# Nanobody substitutions at a transposase β-sheet

An aspartate sits on a β-strand of this transposase, with further acidic residues just along the chain and histidines and hydrophobic side chains on nearby strands. That mixed surface is the target for a ranked series of nanobody (VHH) variants. All structures and binding effects here are computed; none is measured.

Target sequence: MGYDLDSGAHSTYSLHYHLILTTKYRRGVLTEERTQFIHEVISGFTDNYGVELTNLDGEDDHVHILFRAKPTTDLVKFINTVKGATARRIRNEYADELKTELWGDSFWNDSYCLISTGQVSLDVLKQYVEDQRE

Starting nanobody: QLQLVESGGGLVQAGGSLRLSCTASGSYIVMGWFRQGPGKEREFVAYIFRRFRFTYYADSVKGRFTISRDNAKNTLYLQMNSLKSEDTAVYYCAAIYFEDGEWIEVWGKGTRVTVSS

Co-folded model of the target and the binder:
């Protein structure tokens, strides 16, 4: 009798995360249009990582990315893909507007903030940021 | 470095209400409440962002607790209603901010809430 709820039982243990990305040098280059474009880019690959994007919003120099993930999700790989894909796509889509703003540097700051809202203290989030500073 | 000062803890009867406050000495990106009950691990309660409108709650407090902020006073609030004995805990305010290329996490010292029958 223990597995009659396979699909239902596993779906109740999703892990909830809040990812915060800051633009390099805190450049005020994010508009509502560009934030929505970032949302669309991320939505195109979340299923590949077992991730459900639940919300995305932000200000001119940072975005908040809210998502659910499975315990088996490779968070480091997912976050690296988010940073890389969004940076490449936004530079390509808005090349003319951004060419004088970005000075050839990366779009995002190297570090990010990741908050687990269901199970862990903010101390674990600090550890993730430190691990990514290479 | 950012400082956090909690207040508002105390003794309250089951079914009662209490409001916690946390004042920050400077800018933050996110602030929240965590709690640690007797013999338990620290657990998330709720968080809110300075400039972002969404709030998040642990399932155990959803519908009973309300997190809010007063940006003019740089103060975070937790309104706790319909309190139960299992809400007895030390409540910690925490904040995250970005400074000099680094994400920085700070914690308050905590404020005790005791719910009696």
């Amino acid at each position: 009798m223990g597995y009659d709820l396979d699909s239902g039982a596993h779906s109740t243990y999703s892990l909830h995360y809040h990812l915060i990305l800051t633009t390099k040098y805190r450049r005020g280059v994010l508009t509502e249009e560009r934030t929505q474009f970032i949302h669309e880019v991320i939505s195109g690959f979340t299923d590949n990582y077992g991730v459900e994007l639940t919300n995305l919003d932000g200000e001119d120099d940072h975005v908040h990315i809210l998502f659910r993930a499975k315990p088996t999700t490779d968070l480091v790989k997912f976050i690296n893909t988010v940073k890389g894909a969004t940076a490449r796509r936004i530079r390509n889509e808005y090349a003319d507007e951004l060419k004088t703003e970005l000075w050839g540097d990366s779009f995002w700051n190297d570090s990010y903030c990741l908050i687990s809202t269901g199970q862990v203290s903010l101390d674990v989030l600090k550890q993730y940021v430190e691990d990514q500073r290479e | 470095q950012l400082q956090l000062v909690e207040s508002g803890g105390g003794l309250v009867q089951a079914g009662g209400s209490l409001r916690l406050s946390c004042t920050a000495s400077g800018s933050y990106i996110v602030m929240g409440w965590f709690r640690q009950g007797p013999g338990k691990e620290r657990e998330f309660v709720a968080y809110i962002f300075r400039r972002f409108r969404f709030t998040y709650y642990a399932d155990s407090v959803k519908g009973r607790f309300t997190i809010s902020r007063d940006n003019a006073k740089n103060t975070l609030y937790l309104q706790m209603n319909s309190l139960k004995s299992e809400d007895t805990a030390v409540y910690y305010c925490a904040a995250i901010y970005f400074e000099d290329g680094e994400w920085i996490e700070v914690w308050g010292k905590g404020t005790r809430v005791t719910v009696s029958s």

Numbering runs sequentially along each chain and follows no antibody scheme. Each step is compared with the incumbent, the best design so far. Initially that is the starting nanobody, which has no reliable placement on the target.

## Step 1: R51N

The takeaway for R51N is that predicted binding holds about steady. A long, positive side chain becomes a short, neutral amide, but neither version docks convincingly, so there are no contacts to compare. The starting design stays.

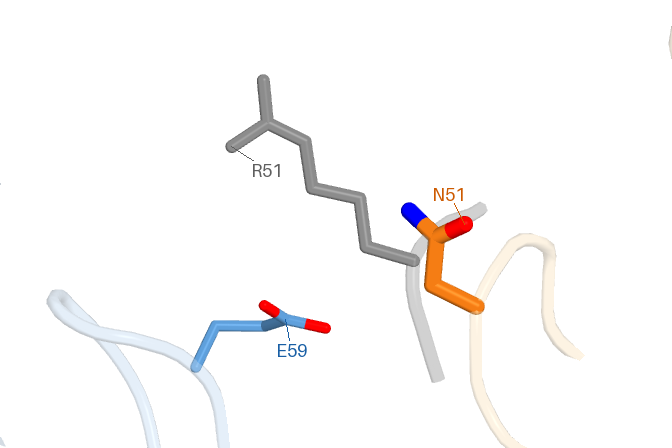
R51N near target E59, with the old side chain gray, the new one orange and the target blue. Here and below, any dashes link polar atoms that lie close in one sampled model; the discussion ignores those that don't recur across predictions.

## Step 2: F52M/F98G

The computed effect of F52M/F98G on binding is unfavorable. Both substitutions remove aromatic rings, but without a dependable pose the contacts cannot explain the loss or assign it to either. Neither is kept.

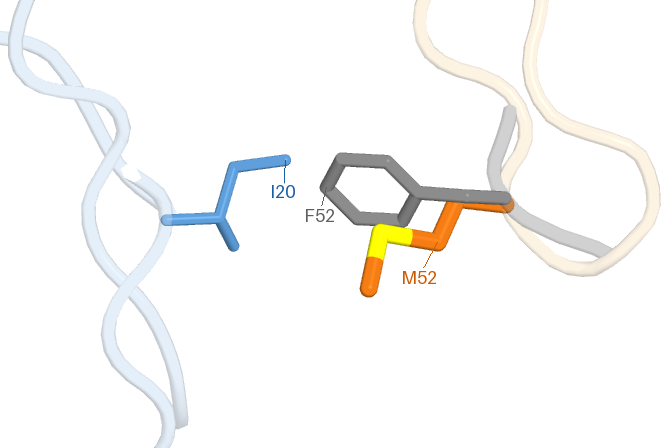
F52M near target I20, with the old binder laid onto the new pose.

## Step 3: F98I

After F98I, the binder is expected to lose affinity relative to the incumbent. Isoleucine keeps the position hydrophobic while changing its shape. The placement remains uncertain, leaving the decline unexplained, and the substitution is dropped.

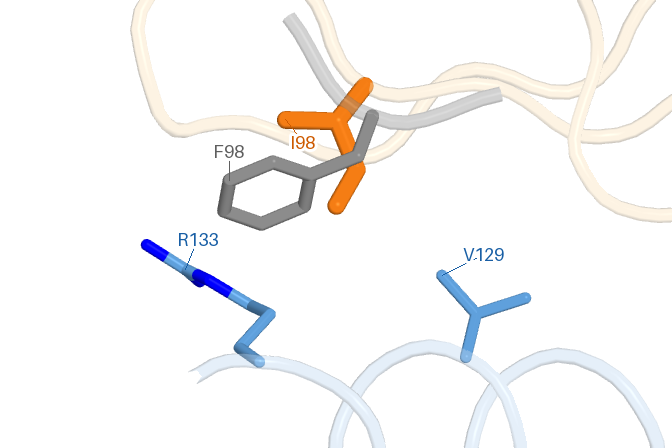
F98I near target V129 and R133, with the old binder laid onto the new pose.

## Step 4: R50G/F98K

With R50G/F98K in place, the binder is predicted to outperform the incumbent by a wide margin. A credible pose now appears, in which binder K98 hydrogen-bonds to target T22 and S111. Binder G50 only grazes target D57, G58, E59 and H64.

Lysine offers a donor that phenylalanine lacks, and glycine may make room for the loop to approach the sheet. Since the substitutions arrive together, neither can take the credit alone. Both are carried forward.

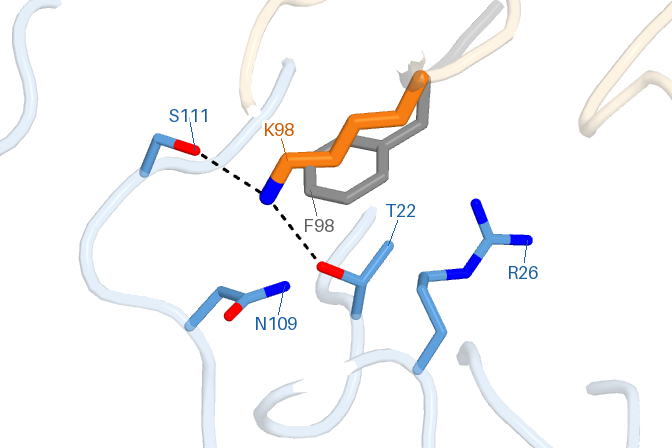
F98K with target T22, R26, N109 and S111.

## Step 5: Y56G

Carrying Y56G, the binder is predicted to attach far less firmly. Binder Y56 rests against target T117, and with glycine there the complex is no longer well defined. Losing the ring may cost both that contact and support for the nanobody's own surface. Tyrosine stays.

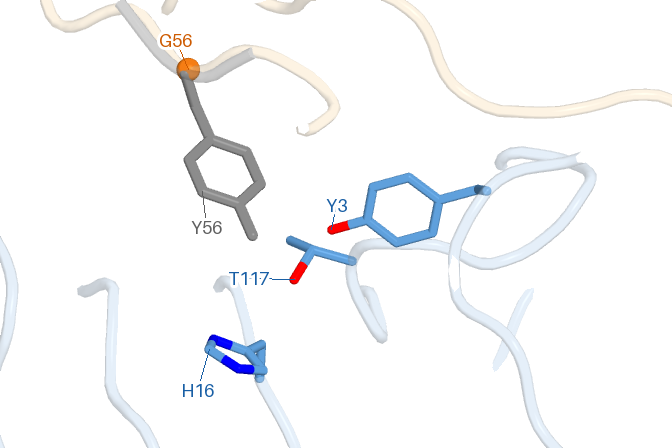
Y56G laid onto the earlier pose, near target Y3, H16 and T117.

## Step 6: Y47F

For Y47F, the upshot is that modelled binding deteriorates sharply. Binder Y47 hydrogen-bonds to target H18 and lies against both H18 and T117, whereas the variant cannot be placed reliably. Phenylalanine lacks only the hydroxyl, which suggests that the hydrogen bond matters and a ring alone is insufficient. The incumbent stands.

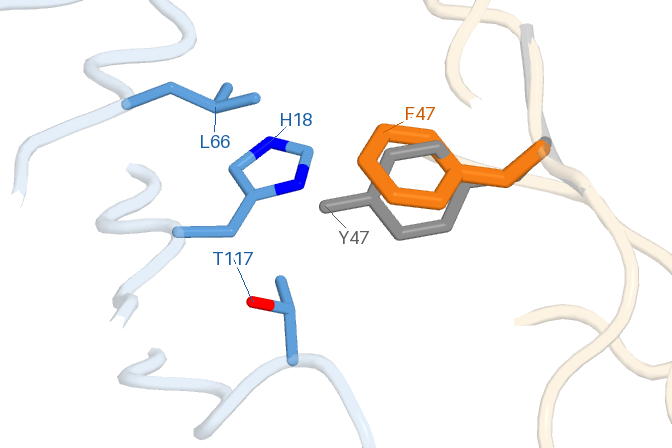
Y47F laid onto the earlier pose, with target H18, L66 and T117.

## Step 7: I29M/E105D

The predicted effect of I29M/E105D is strongly unfavorable. Binder I29 fits against target I20, R26 and H62, while binder E105 has no consistent partner on the target. The variant loses its defined pose. Replacing a compact, branched side chain with flexible methionine is the more obvious suspect, but an indirect effect of E105D cannot be excluded. Both are dropped.

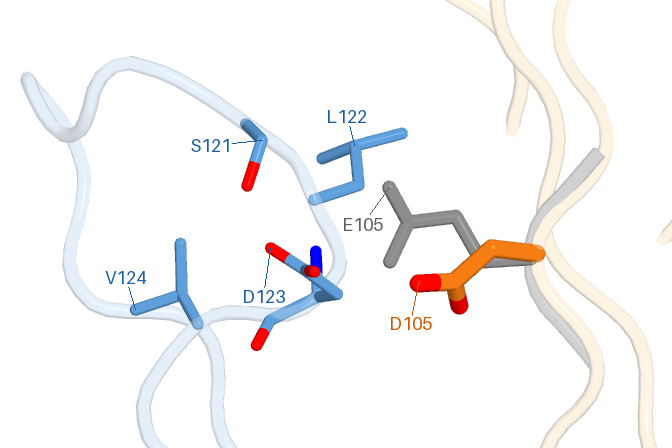
E105D laid onto the earlier pose, near target S121, L122, D123 and V124.

## Step 8: R51L

After R51L, the binder shows a large loss in computed affinity. Binder R51 forms a salt bridge with target D60 and hydrogen-bonds to T35 and the backbones of L30 and G58. It also lies along target T31, G58 and E59, while its own backbone bonds to D57 and G58.

Leucine can supply none of the polar side-chain interactions, which probably explains why no convincing pose survives. Arginine stays.

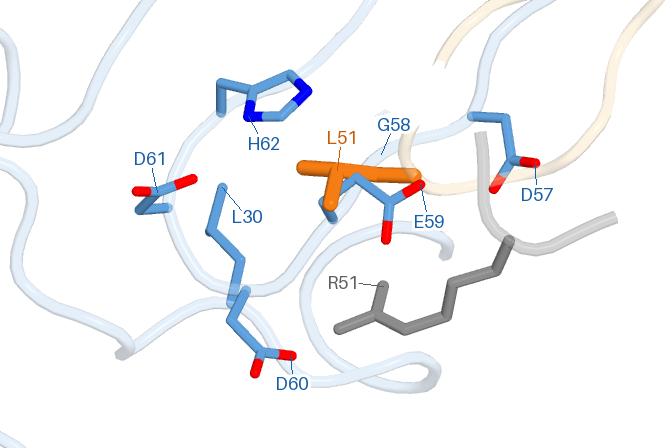
R51L laid onto the earlier pose, with target L30 and the stretch from D57 to H62.

## Step 9: F54T

With F54T in place, the binder outperforms the incumbent in the predictions. Binder F54 leans on target N55 and D57; threonine keeps those contacts and adds a hydrogen bond to D57. A small hydroxyl-bearing side chain plausibly suits an amide and a carboxylate better than a phenyl ring does. F54T joins the incumbent.

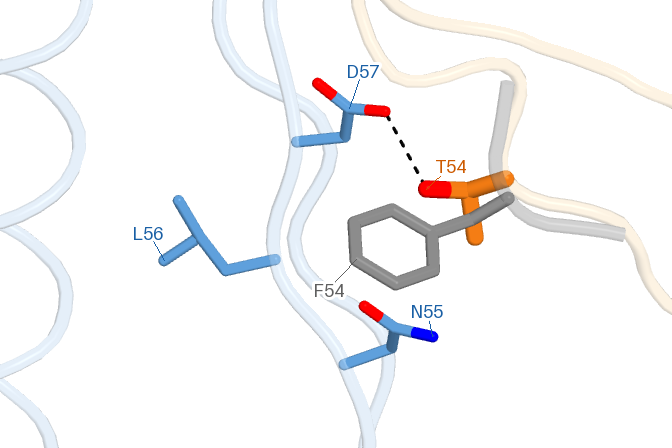
F54T beside target N55, L56 and D57.

## Step 10: R51H

Carrying R51H, the binder is expected to hold the target less firmly. Histidine preserves the main-chain hydrogen bonds to target D57 and G58 and still touches E59. Gone are the salt bridge to target D60, the bond to the L30 backbone and the packing against E32 and G58. Binder Y56 also leaves target T117.

Histidine apparently maintains the backbone pairing but lacks arginine's reach and dependable charge. It is not kept.

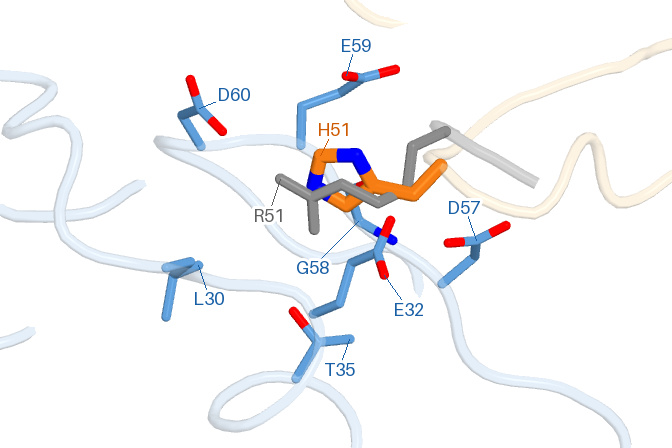
R51H with target L30, E32, T35 and D57 through D60.

## Step 11: F49Q

The takeaway for F49Q is a steep fall in predicted binding. Binder F49 spans target H18, D57, H64 and L66, whereas glutamine engages only H64, through packing and a hydrogen bond. Elsewhere, binder R51 loses its salt bridge to target D60, and binder K98 touches target T22 without hydrogen-bonding to it.

The new polar contact seems poor compensation for a broad ring that may also seat the rest of the interface. Phenylalanine stays.

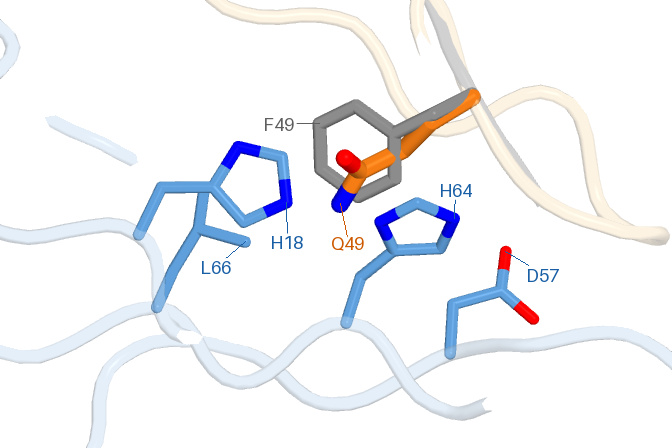
F49Q among target H18, D57, H64 and L66.

## Step 12: I29N/F49S

I29N/F49S comes out as highly unfavorable for modelled binding. In the incumbent, binder I29 contacts target I20 and H62, and binder F49 covers the patch around target H64 and L66. With polar replacements at both positions, no trustworthy pose remains. Lost hydrophobic packing is the likely cause, though this step cannot apportion it. Neither is retained.

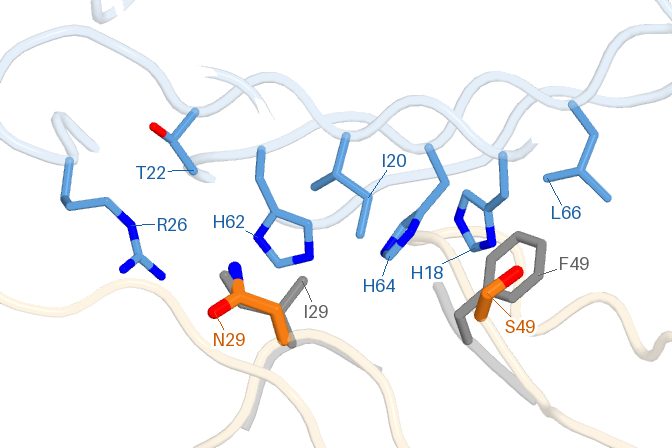
I29N/F49S laid onto the earlier pose, with target residues including H18, I20, H62, H64 and L66.

## Step 13: F52G

After F52G, the binder is predicted to gain affinity over the incumbent. Binder F52 presses against target E32 and D57, and glycine keeps only the backbone hydrogen bond to D57. Other packing disappears too: binder F34 against target L122, binder Y47 against target T117, and binder T54 against target D57.

The contacts alone do not explain the gain. Perhaps a nonpolar ring is awkward beside carboxylates, or glycine eases the turn of the loop. F52G is carried forward.

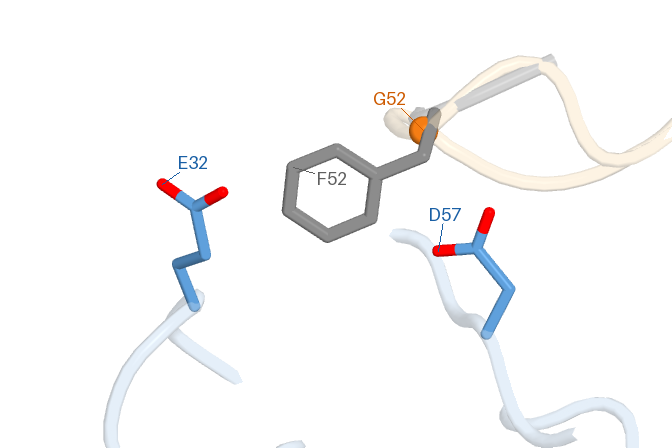
F52G beside target E32 and D57.

## Step 14: G101Y

With G101Y in place, the binder falls far below the incumbent in predicted binding. Binder G101 just brushes target S111 and E134, and tyrosine manages only a glancing contact with S111. Binder K98 gains packing against target T22 and N109, but binder F49 leaves target D57, and binder R51 loses its hydrogen bond to target T35 and its backbone pairing with G58.

The added bulk seems to disturb distant contacts while offering little locally. Glycine stays.

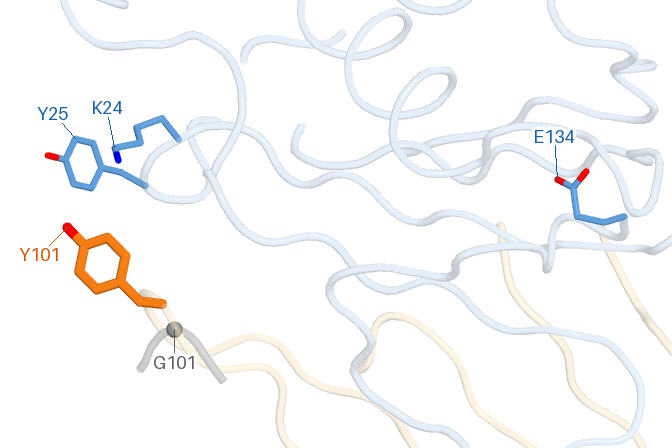
G101Y near target K24, Y25 and E134.

## Step 15: R51N/K98T

Carrying R51N/K98T, the binder is expected to attach much less firmly. The network around binder R51 gives way to a bond from the N51 backbone to target E59. Binder T98 rests on target R26, replacing lysine's hydrogen bonds to target T22 and S111.

The pose also shifts. Binder Y47 regains target T117 and the binder G101 backbone bonds to target S111, but binder I29 loses target H62, and binder F49 and G52 both lose target D57. Shorter reach at either substituted position could be responsible. The neutral result for R51N in step 1 came without a settled interface, so it does not clear that substitution here. Both are dropped.

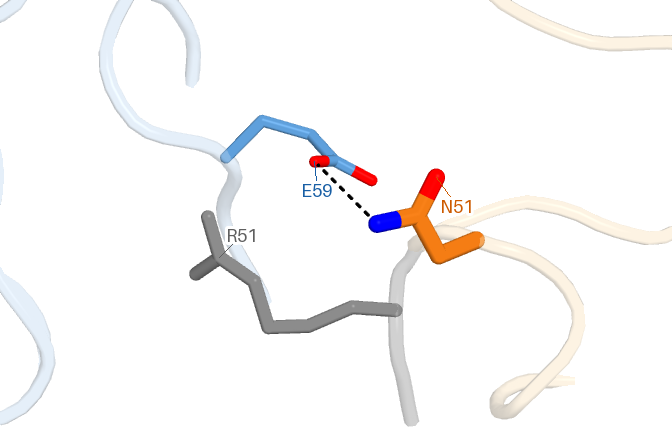
R51N near target E59, with the old binder laid onto the new pose.

## Step 16: I29T

For I29T, the upshot is much weaker predicted binding. Binder I29 sits against target I20 and H62, while the threonine variant has no reliable placement. Threonine keeps the β-branch but is smaller and more polar, so branching alone appears insufficient. This isolates position 29 as sensitive, consistent with steps 7 and 12. Isoleucine stays.

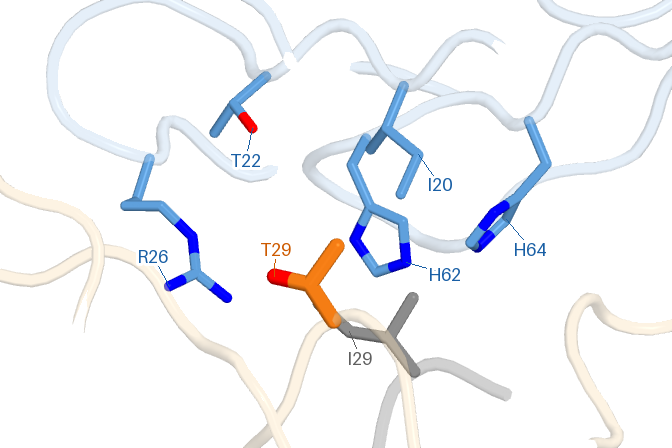
I29T laid onto the earlier pose, near target I20, T22, R26, H62 and H64.

## What this target wants from a binder

The best design overall carries R50G/F52G/F54T/F98K. Its predicted binding is far better than that of the start, although confidence in the modelled interface is only moderate.

Final nanobody: QLQLVESGGGLVQAGGSLRLSCTASGSYIVMGWFRQGPGKEREFVAYIFGRGRTTYYADSVKGRFTISRDNAKNTLYLQMNSLKSEDTAVYYCAAIYKEDGEWIEVWGKGTRVTVSS

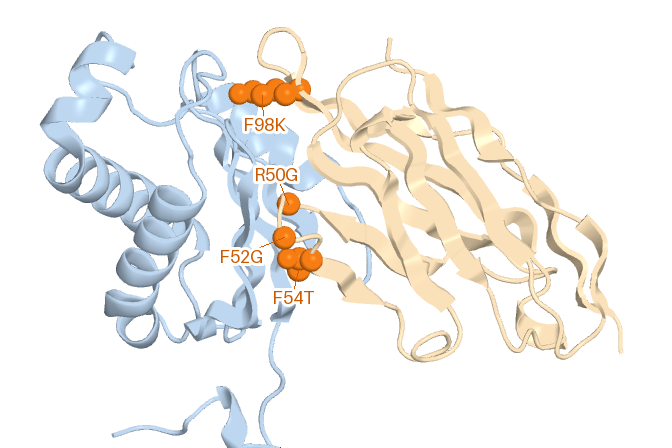
The final complex, with the target pale blue, the binder pale orange and side chains that differ from the start as orange spheres.

Along the target's acidic stretch, the predictions favor arginine at binder position 51, reaching target D60, T35 and the L30 backbone while pairing with G58 through its main chain. They favor small residues around it: glycine at 52 and threonine at 54, both bonded to target D57. Binder R69 adds a salt bridge to target E59, though it is never varied.

Across the sheet, they favor isoleucine at binder position 29, phenylalanine at 49 and tyrosine at 47, whose hydroxyl appears important for engaging target H18. Binder K98 bonds to target T22 and S111, but its benefit is seen only together with glycine at 50. Binder I96 and W103, both untested, cover the region around target C113.

The predictions argue against shortening binder R51, putting polar residues at 29 or 49, stripping the ring from Y56 or the hydroxyl from Y47, and placing a bulky ring at 101.